Designing a minibinder against a glutaredoxin-like domain

The surface this binder covers is a patchwork of helix, strand edge and loop, with exposed leucine, valine and tyrosine side chains set among charged and polar ones. It belongs to a glutaredoxin-like domain (DUF836) from Pseudomonadota. The binder has 70 residues and meets it with helices 1 and 4.

Target sequence: MLNLTLYTRLDCHLCEDMQQALMPLQTEYGFSLHIVDIDADDHLRVLYNERIPLLMAGEQEICSYVLNETMLRNFLSK

Starting binder: NESEDNARAFIEYILNRGTPEQYARVVDELIARGLVTPDASDEEVMEGTIEMFKAMSREEQFRFMRRVLQ

A model of the two together, with the target as the first chain:
């Protein structure tokens, strides 16, 4: 089972939009999605402050800011 | 192609969820790069954005998206 991490921040319109866009894909593909608030960890804030929302599979970035559904589907098909 | 896929996702997001001001920022950059004219259709803007993203690194694409979206 593939584990994806979505790095988010509170009060983030783009983050809400990406989470909503991911819901039907999660239903379709069955991947695990871990939502992480970067402001809860100073290290994550330093790393990702300007890249939110950020969708990752391990260390591989899938997309930032807007969901790239084609890239995600291609990644999930591997 | 990742650059084309990013450009399409970005423009589609702006058209469906964005503001006219965000769209105008994209068009202004495309005009500055000589990729579209001020009277470009949405289709021409999409193709121009694809061409622009193909000339950018992945980090440059995301930095541009951030600048446009806020």
């Amino acid at each position: 089972m593939l584990n994806l991490t979505l790095y988010t921040r509170l009060d983030c319109h783009l983050c809400e939009d990406m989470q909503q866009a991911l819901m039907p894909l999660q239903t379709e593909y069955g991947f695990s999605l871990h939502i992480v608030d970067i402001d809860a960890d100073d290290h994550l804030r330093v790393l990702y402050n300007e890249r939110i929302p950020l969708l990752m599979a391990g260390e591989q970035e899938i997309c930032s800011y807007v969901l790239n559904e084609t890239m995600l589907r291609n990644f999930l098909s591997k | 192609n990742e650059s084309e896929d990013n450009a399409r996702a970005f423009i589609e997001y702006i058209l469906n969820r964005g503001t006219p001001e965000q769209y105008a920022r994209v068009v202004d950059e495309l005009i500055a790069r000589g990729l579209v004219t001020p009277d470009a259709s949405d289709e021409e803007v999409m193709e121009g954005t694809i061409e622009m993203f193909k000339a950018m690194s992945r980090e440059e694409q995301f930095r541009f998206m951030r600048r446009v979206l806020q």

All structures here are computed, and each outcome is inferred from how a model rates the interface, with nothing measured. Each round is compared with the working design, meaning the best one so far, and every swap is in the binder.

Round 1 swaps arginine 17 to lysine in helix 1, where the arginine forms a salt bridge with the target's Asp17. The predicted effect on affinity is about neutral, so the working design stays. Lysine only grazes the target's Asp17 and Gln20, which suggests that a nearby positive charge can do without a firm bridge.

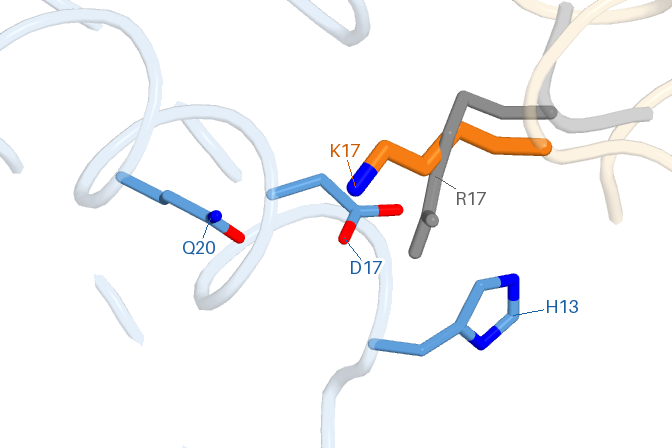
Arginine 17 to lysine, with the old side chain gray, the new one orange and the target's His13, Asp17 and Gln20 blue. The close-ups each come from a single predicted structure, whose polar contacts are dashed; the text follows the consensus of the predictions, so the two can differ.

Round 2 swaps tyrosine 13 to leucine. This helix 1 tyrosine lies against the target's Leu14, Asp17 and Val66 and hydrogen bonds to Asp17. After the swap, the binder is expected to bind less tightly. The model cannot place it reliably, perhaps because leucine lacks both the reach and the hydroxyl.

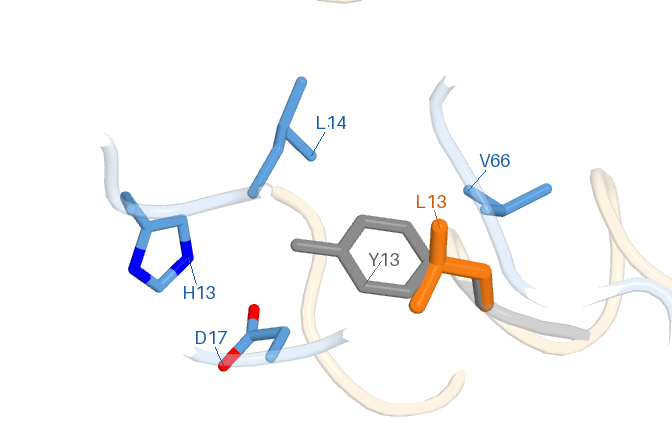
Tyrosine 13 to leucine, laid onto the earlier pose, with target His13, Leu14, Asp17 and Val66.

Round 3 swaps arginine 17 to isoleucine, again at the bridge to the target's Asp17. In the modelled complex, this reduces affinity. No dependable pose emerges, but since lysine is tolerated, the loss of a long, positive side chain is the likely cause.

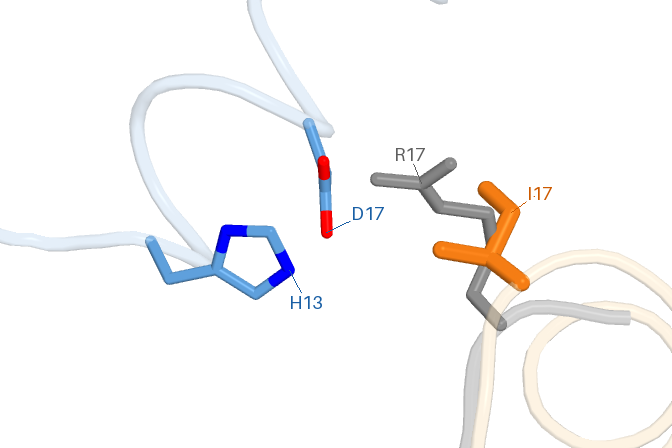
Arginine 17 to isoleucine, with target His13 and Asp17.

Round 4 swaps alanine 9 to tryptophan, where helix 1 rests on the target's Asn68. Predicted affinity is compromised, and the binder's placement becomes uncertain. An indole ring probably needs more room than this close approach allows.

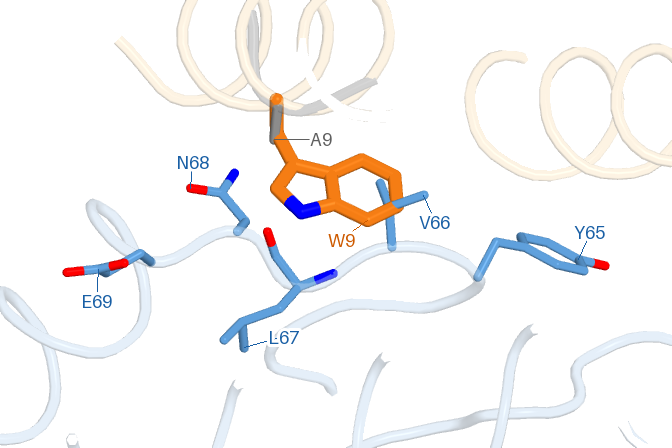
Alanine 9 to tryptophan, laid onto the earlier pose, with target Tyr65, Val66, Leu67, Asn68 and Glu69.

Round 5 swaps glutamate 59 to leucine in helix 4, where the glutamate just brushes the target's Arg51. The mutant shows diminished binding in the model, with no trustworthy pose. So faint a contact explains little, though attraction between opposite charges may contribute.

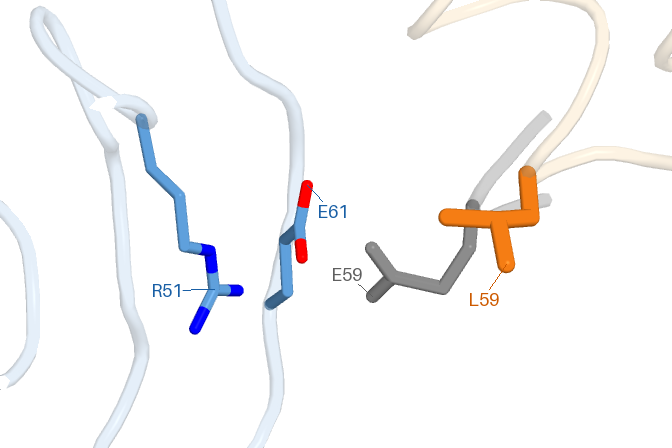
Glutamate 59 to leucine, with target Arg51 and Glu61.

Round 6 swaps tyrosine 13 to phenylalanine, keeping the ring that meets the target's Leu14 and Val66 and removing the hydroxyl that bonds to its Asp17. The computed result is weaker binding. The pose is unresolved, but the small chemical difference points to the hydroxyl as important.

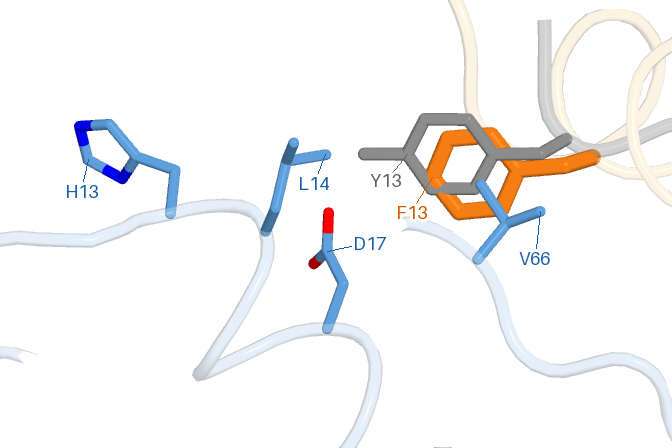
Tyrosine 13 to phenylalanine, with target His13, Leu14, Asp17 and Val66.

Round 7 swaps arginine 66 to methionine in helix 4. The arginine lies along the target's Glu50 and Tyr65 and forms a salt bridge with Glu50. This swap is predicted to reduce affinity, and the binder finds no settled position. Methionine offers length without charge, so the bridge probably matters.

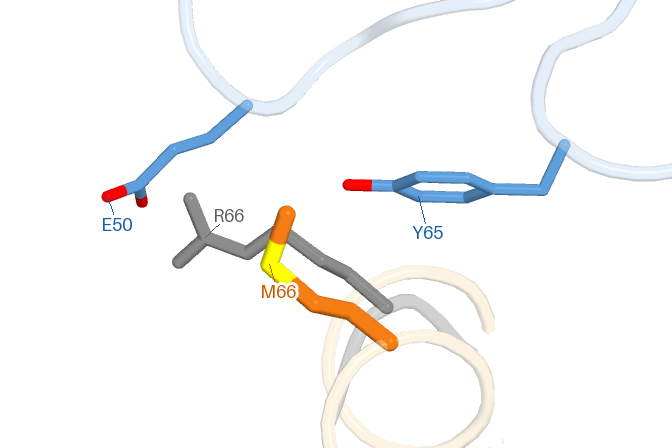
Arginine 66 to methionine, with target Glu50 and Tyr65.

Round 8 swaps glutamate 2 to arginine, near the start of helix 1, where it leans on the target's Met71. With this swap, the binder is expected to hold on less tightly. There is no reliable pose to inspect, and the old contact gives no clear reason. In general, a helix's amino end prefers negative charge, which may play a part.

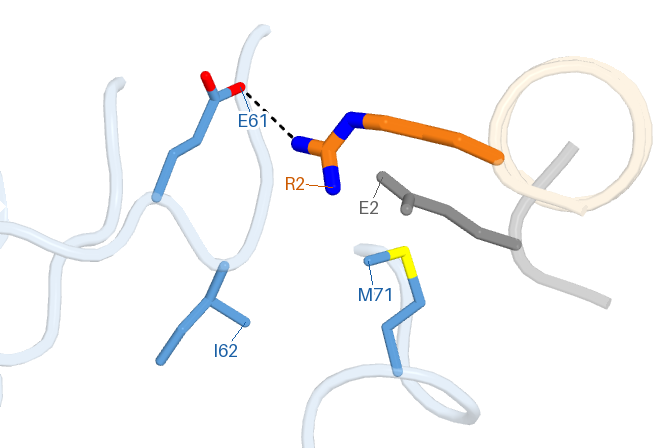
Glutamate 2 to arginine, with target Glu61, Ile62 and Met71.

Round 9 swaps tyrosine 13 to lysine, putting an amine where the ring contacts the target's Leu14, Asp17 and Val66. For the complex, the prediction is lower affinity, without a convincing placement. Lysine could in principle pair with the aspartate, but it is probably a poor cover for the hydrophobic residues.

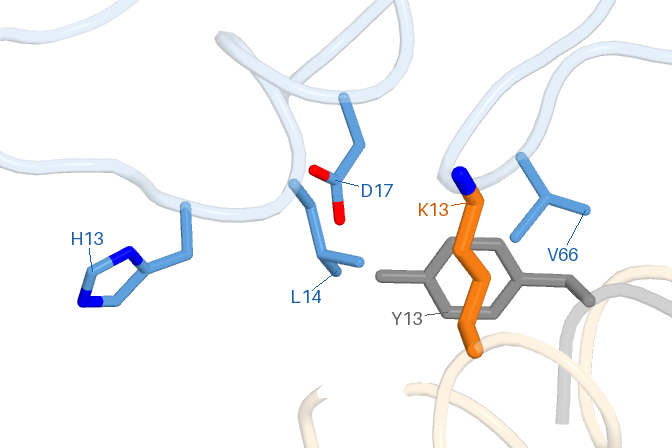
Tyrosine 13 to lysine, with target His13, Leu14, Asp17 and Val66.

Round 10 swaps asparagine 6 to glutamate in helix 1, where the asparagine hydrogen bonds to the target's Asn68. Predicted affinity is greatly improved, and this becomes the working design. Glutamate also bonds to Asn68, and over in helix 4 the binder's Met65 now rests on the target's Tyr65. The longer, charged acceptor may let both helices seat better, though the contacts only partly explain so large a gain.

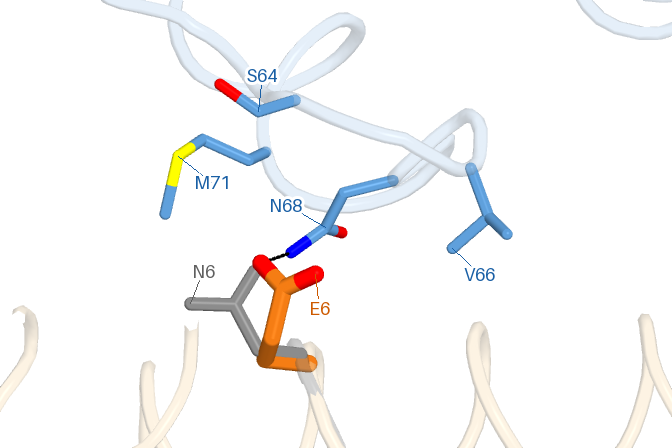
Asparagine 6 to glutamate, with target Ser64, Val66, Asn68 and Met71.

Round 11 swaps tyrosine 13 to leucine on this new background, where the tyrosine still meets the target's Leu14, Asp17 and Val66. The mutant's modelled binding is sharply diminished, and its pose is again uncertain. Glu6 apparently cannot make up for the missing ring and hydroxyl.

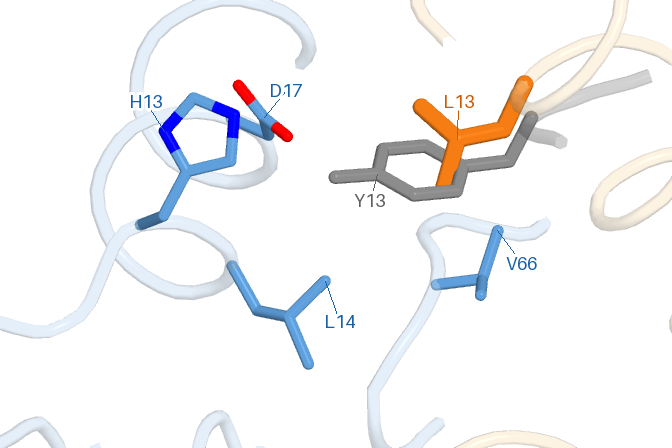
Tyrosine 13 to leucine in the Glu6 design, with target His13, Leu14, Asp17 and Val66.

Round 12 revisits arginine 17 to lysine, with the arginine still bridging to the target's Asp17. Computed binding is essentially unaltered, and the arginine stays. Lysine hardly reaches Asp17, while the binder's Arg66 gains hydrogen bonds to the target's Tyr65 and Glu50 backbone. Once more, charge seems to count for more than exact geometry at position 17.

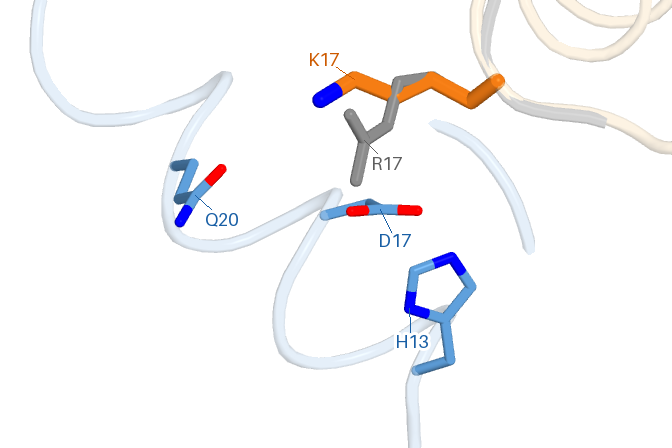
Arginine 17 to lysine in the Glu6 design, with target His13, Asp17 and Gln20.

Round 13 swaps tyrosine 13 to histidine, offering a smaller, polar ring to the target's Leu14, Asp17 and Val66. The predicted effect is a large drop in affinity, with no clear docking position. Histidine can donate a hydrogen bond, but is probably too short to do so here while covering the hydrophobic patch.

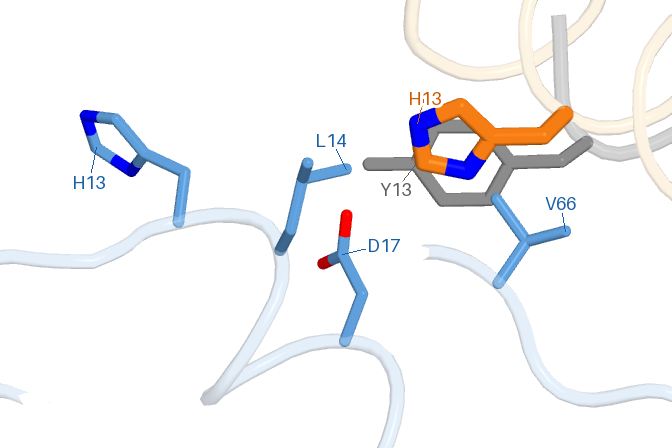
Tyrosine 13 to histidine, with target His13, Leu14, Asp17 and Val66.

Round 14 swaps glutamine 61 to arginine, at a helix 4 position with no lasting target contact. Following the swap, the binder is expected to bind more tightly, and Arg61 joins the working design. It makes no lasting contact either. Elsewhere, the binder's Arg66 gains a hydrogen bond to the target's Tyr65, and the binder's Arg58 comes close to the like-charged target Arg51. The benefit is presumably indirect, and these contacts do not settle its cause.

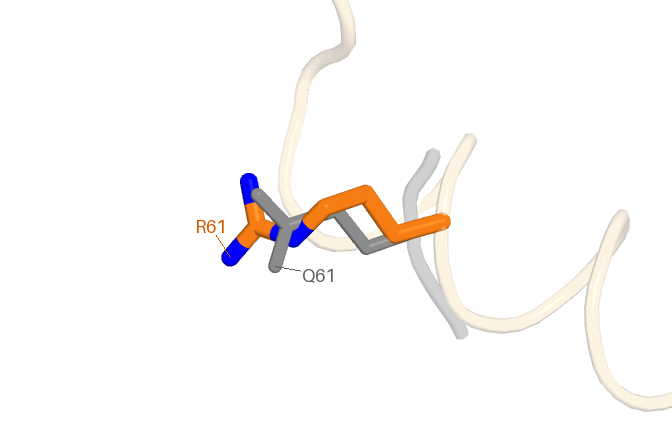
Glutamine 61 to arginine, with no target residue close enough to draw.

Round 15 swaps arginine 66 to alanine. By now the arginine lies against the target's Glu50 and Tyr65, forms a salt bridge with Glu50, and hydrogen bonds to Tyr65 and the Glu50 backbone. In the modelled complex, affinity falls steeply. Alanine keeps only some packing on Tyr65. Taken with the methionine result, this suggests that the charged tip is what the site needs.

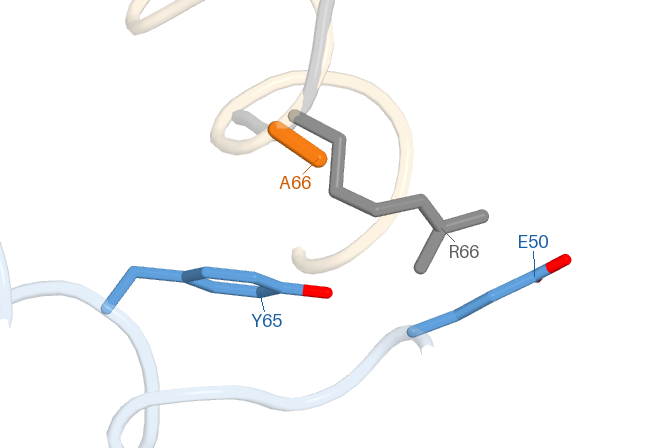
Arginine 66 to alanine, with target Glu50 and Tyr65.

Round 16 combines aspartate 5 to serine, isoleucine 31 to valine, lysine 54 to glutamate and phenylalanine 62 to leucine. Asp5 in helix 1 sits on the target's Thr70, and Phe62 in helix 4 now sits on its Arg51 and Tyr65. Ile31 in helix 2 and Lys54 in helix 3 make no steady target contact. Predicted affinity improves, and all four swaps are carried forward. Ser5 stays on Thr70 and adds a hydrogen bond to the target's Asn68, Leu62 keeps the Tyr65 contact, and Val31 and Glu54 remain off the interface. The binder's Arg66 loses its hydrogen bond to Tyr65. The serine's bond is a plausible help, but no swap can be credited alone.

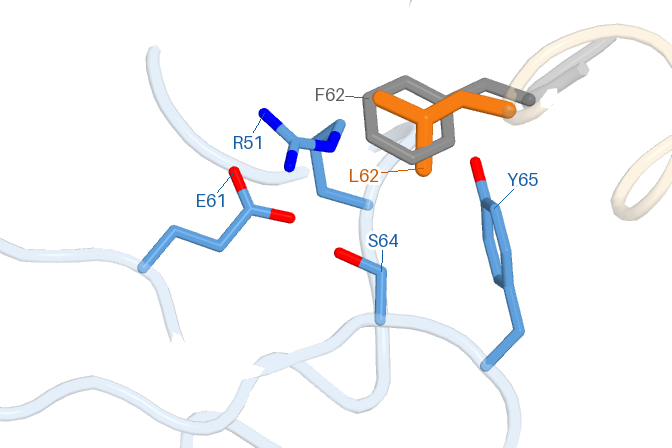
Phenylalanine 62 to leucine, with target Arg51, Glu61, Ser64 and Tyr65.

Round 17 combines glutamate 2 to valine, arginine 17 to valine, leucine 62 to isoleucine and leucine 69 to valine. The old residues contact the target's Met71, Asp17, Tyr65 and Leu14, respectively. The mutant's predicted binding is greatly diminished. Val2 and helix 4's Val69 keep their partners, but Val17 loses the salt bridge, and Ile62 leaves Tyr65 and only skims the target's Glu50 and Ser64. The binder's Phe10 gains packing on the target's Val66, and the binder's Arg66 regains its bond to Tyr65, without rescuing the design. The lost charge at 17 is a suspect, as is adding four beta-branched residues to helices, but the causes cannot be separated.

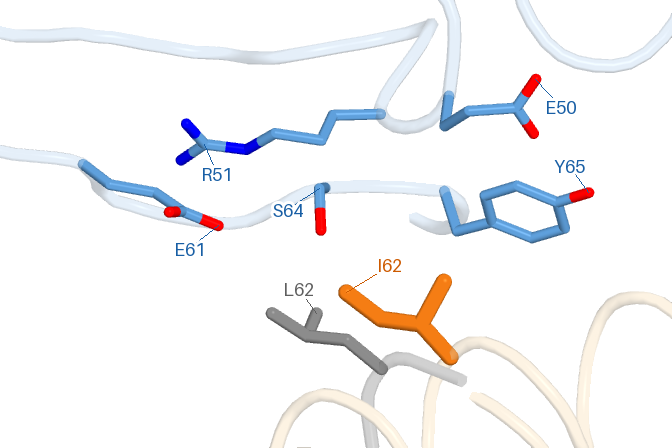
Leucine 62 to isoleucine, with target Glu50, Arg51, Glu61, Ser64 and Tyr65.

Round 18 combines glutamate 2 to leucine, glutamate 6 to arginine, phenylalanine 10 to asparagine and arginine 58 to glutamine. Glu2 rests on the target's Met71, while Glu6 and Phe10 now only brush its Asn68 and Val66, respectively. Arg58 in helix 4 forms a salt bridge with the target's Glu61, close to its Arg51. Computed binding is far weaker, and no credible pose remains. Reversing the charge at 6 or removing the bridge at 58 could each hurt, though neither is isolated here.

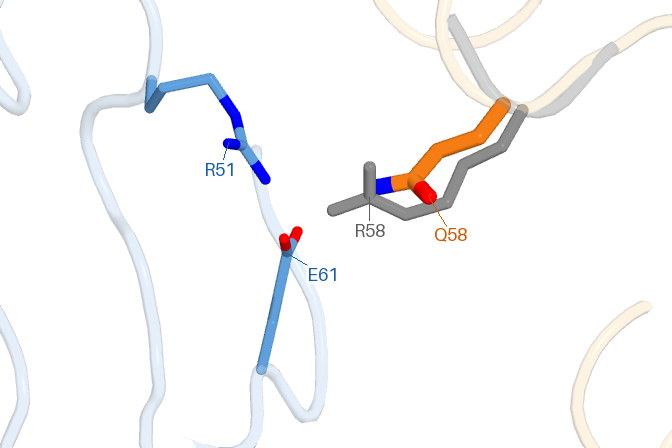
Arginine 58 to glutamine, laid onto the earlier pose, with target Arg51 and Glu61.

Round 19 swaps glutamate 6 to leucine, at that light contact with the target's Asn68. The swap is predicted to reduce affinity severely. Leucine also just grazes Asn68, and the binder's Ala9 loses its packing there. Since glutamate outperforms both asparagine and leucine, its carboxylate may help position helix 1 in a way its slight direct contact does not reveal.

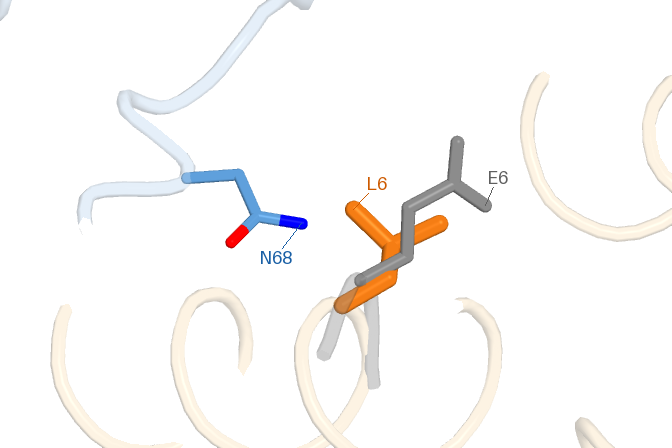
Glutamate 6 to leucine, with target Asn68.

The best design overall comes from round 16. It carries Ser5, Glu6, Val31, Glu54, Arg61 and Leu62, and is predicted to bind far better than the starting design, with a confidently modelled interface.

Final binder: NESESEARAFIEYILNRGTPEQYARVVDELVARGLVTPDASDEEVMEGTIEMFEAMSREERLRFMRRVLQ

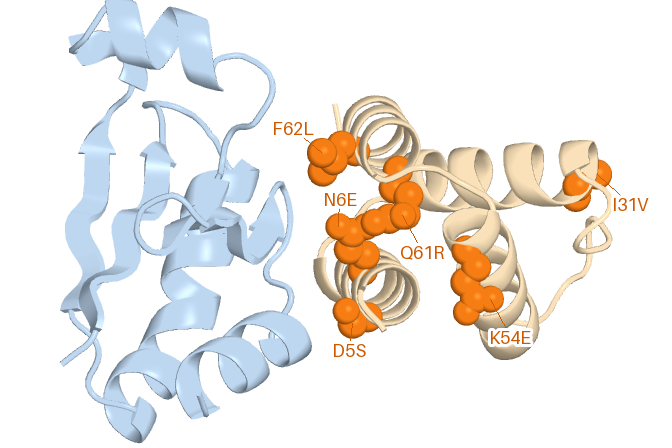
The whole final complex, with the target pale blue, the binder pale orange and side chains that differ from the start as orange spheres.

On helix 1, the predictions favor a tyrosine at 13, with its ring over the target's Leu14 and Val66 and its hydroxyl at Asp17. Leucine, phenylalanine, lysine and histidine all fall short. Position 17 takes arginine or lysine facing that same aspartate. Around the target's Asn68, they favor glutamate at 6 and the small alanine at 9, with serine at 5 supported only as part of a group. Glutamate at 2, against the target's Met71, is preferred over arginine.

On helix 4, they favor arginine at 66 against the target's Glu50 and Tyr65, glutamate over leucine at 59, and arginine over glutamine at 61, although 61 makes no steady contact. The best design also sets Leu62 and Met65 on the target's Tyr65, Leu69 on its Leu14 and Arg58 at its Glu61, but none of these is tested alone. The things to avoid, by these predictions, are losing the tyrosine, adding bulk at 9, and trading the charged residues at 6, 17, 59 or 66 for hydrophobic ones.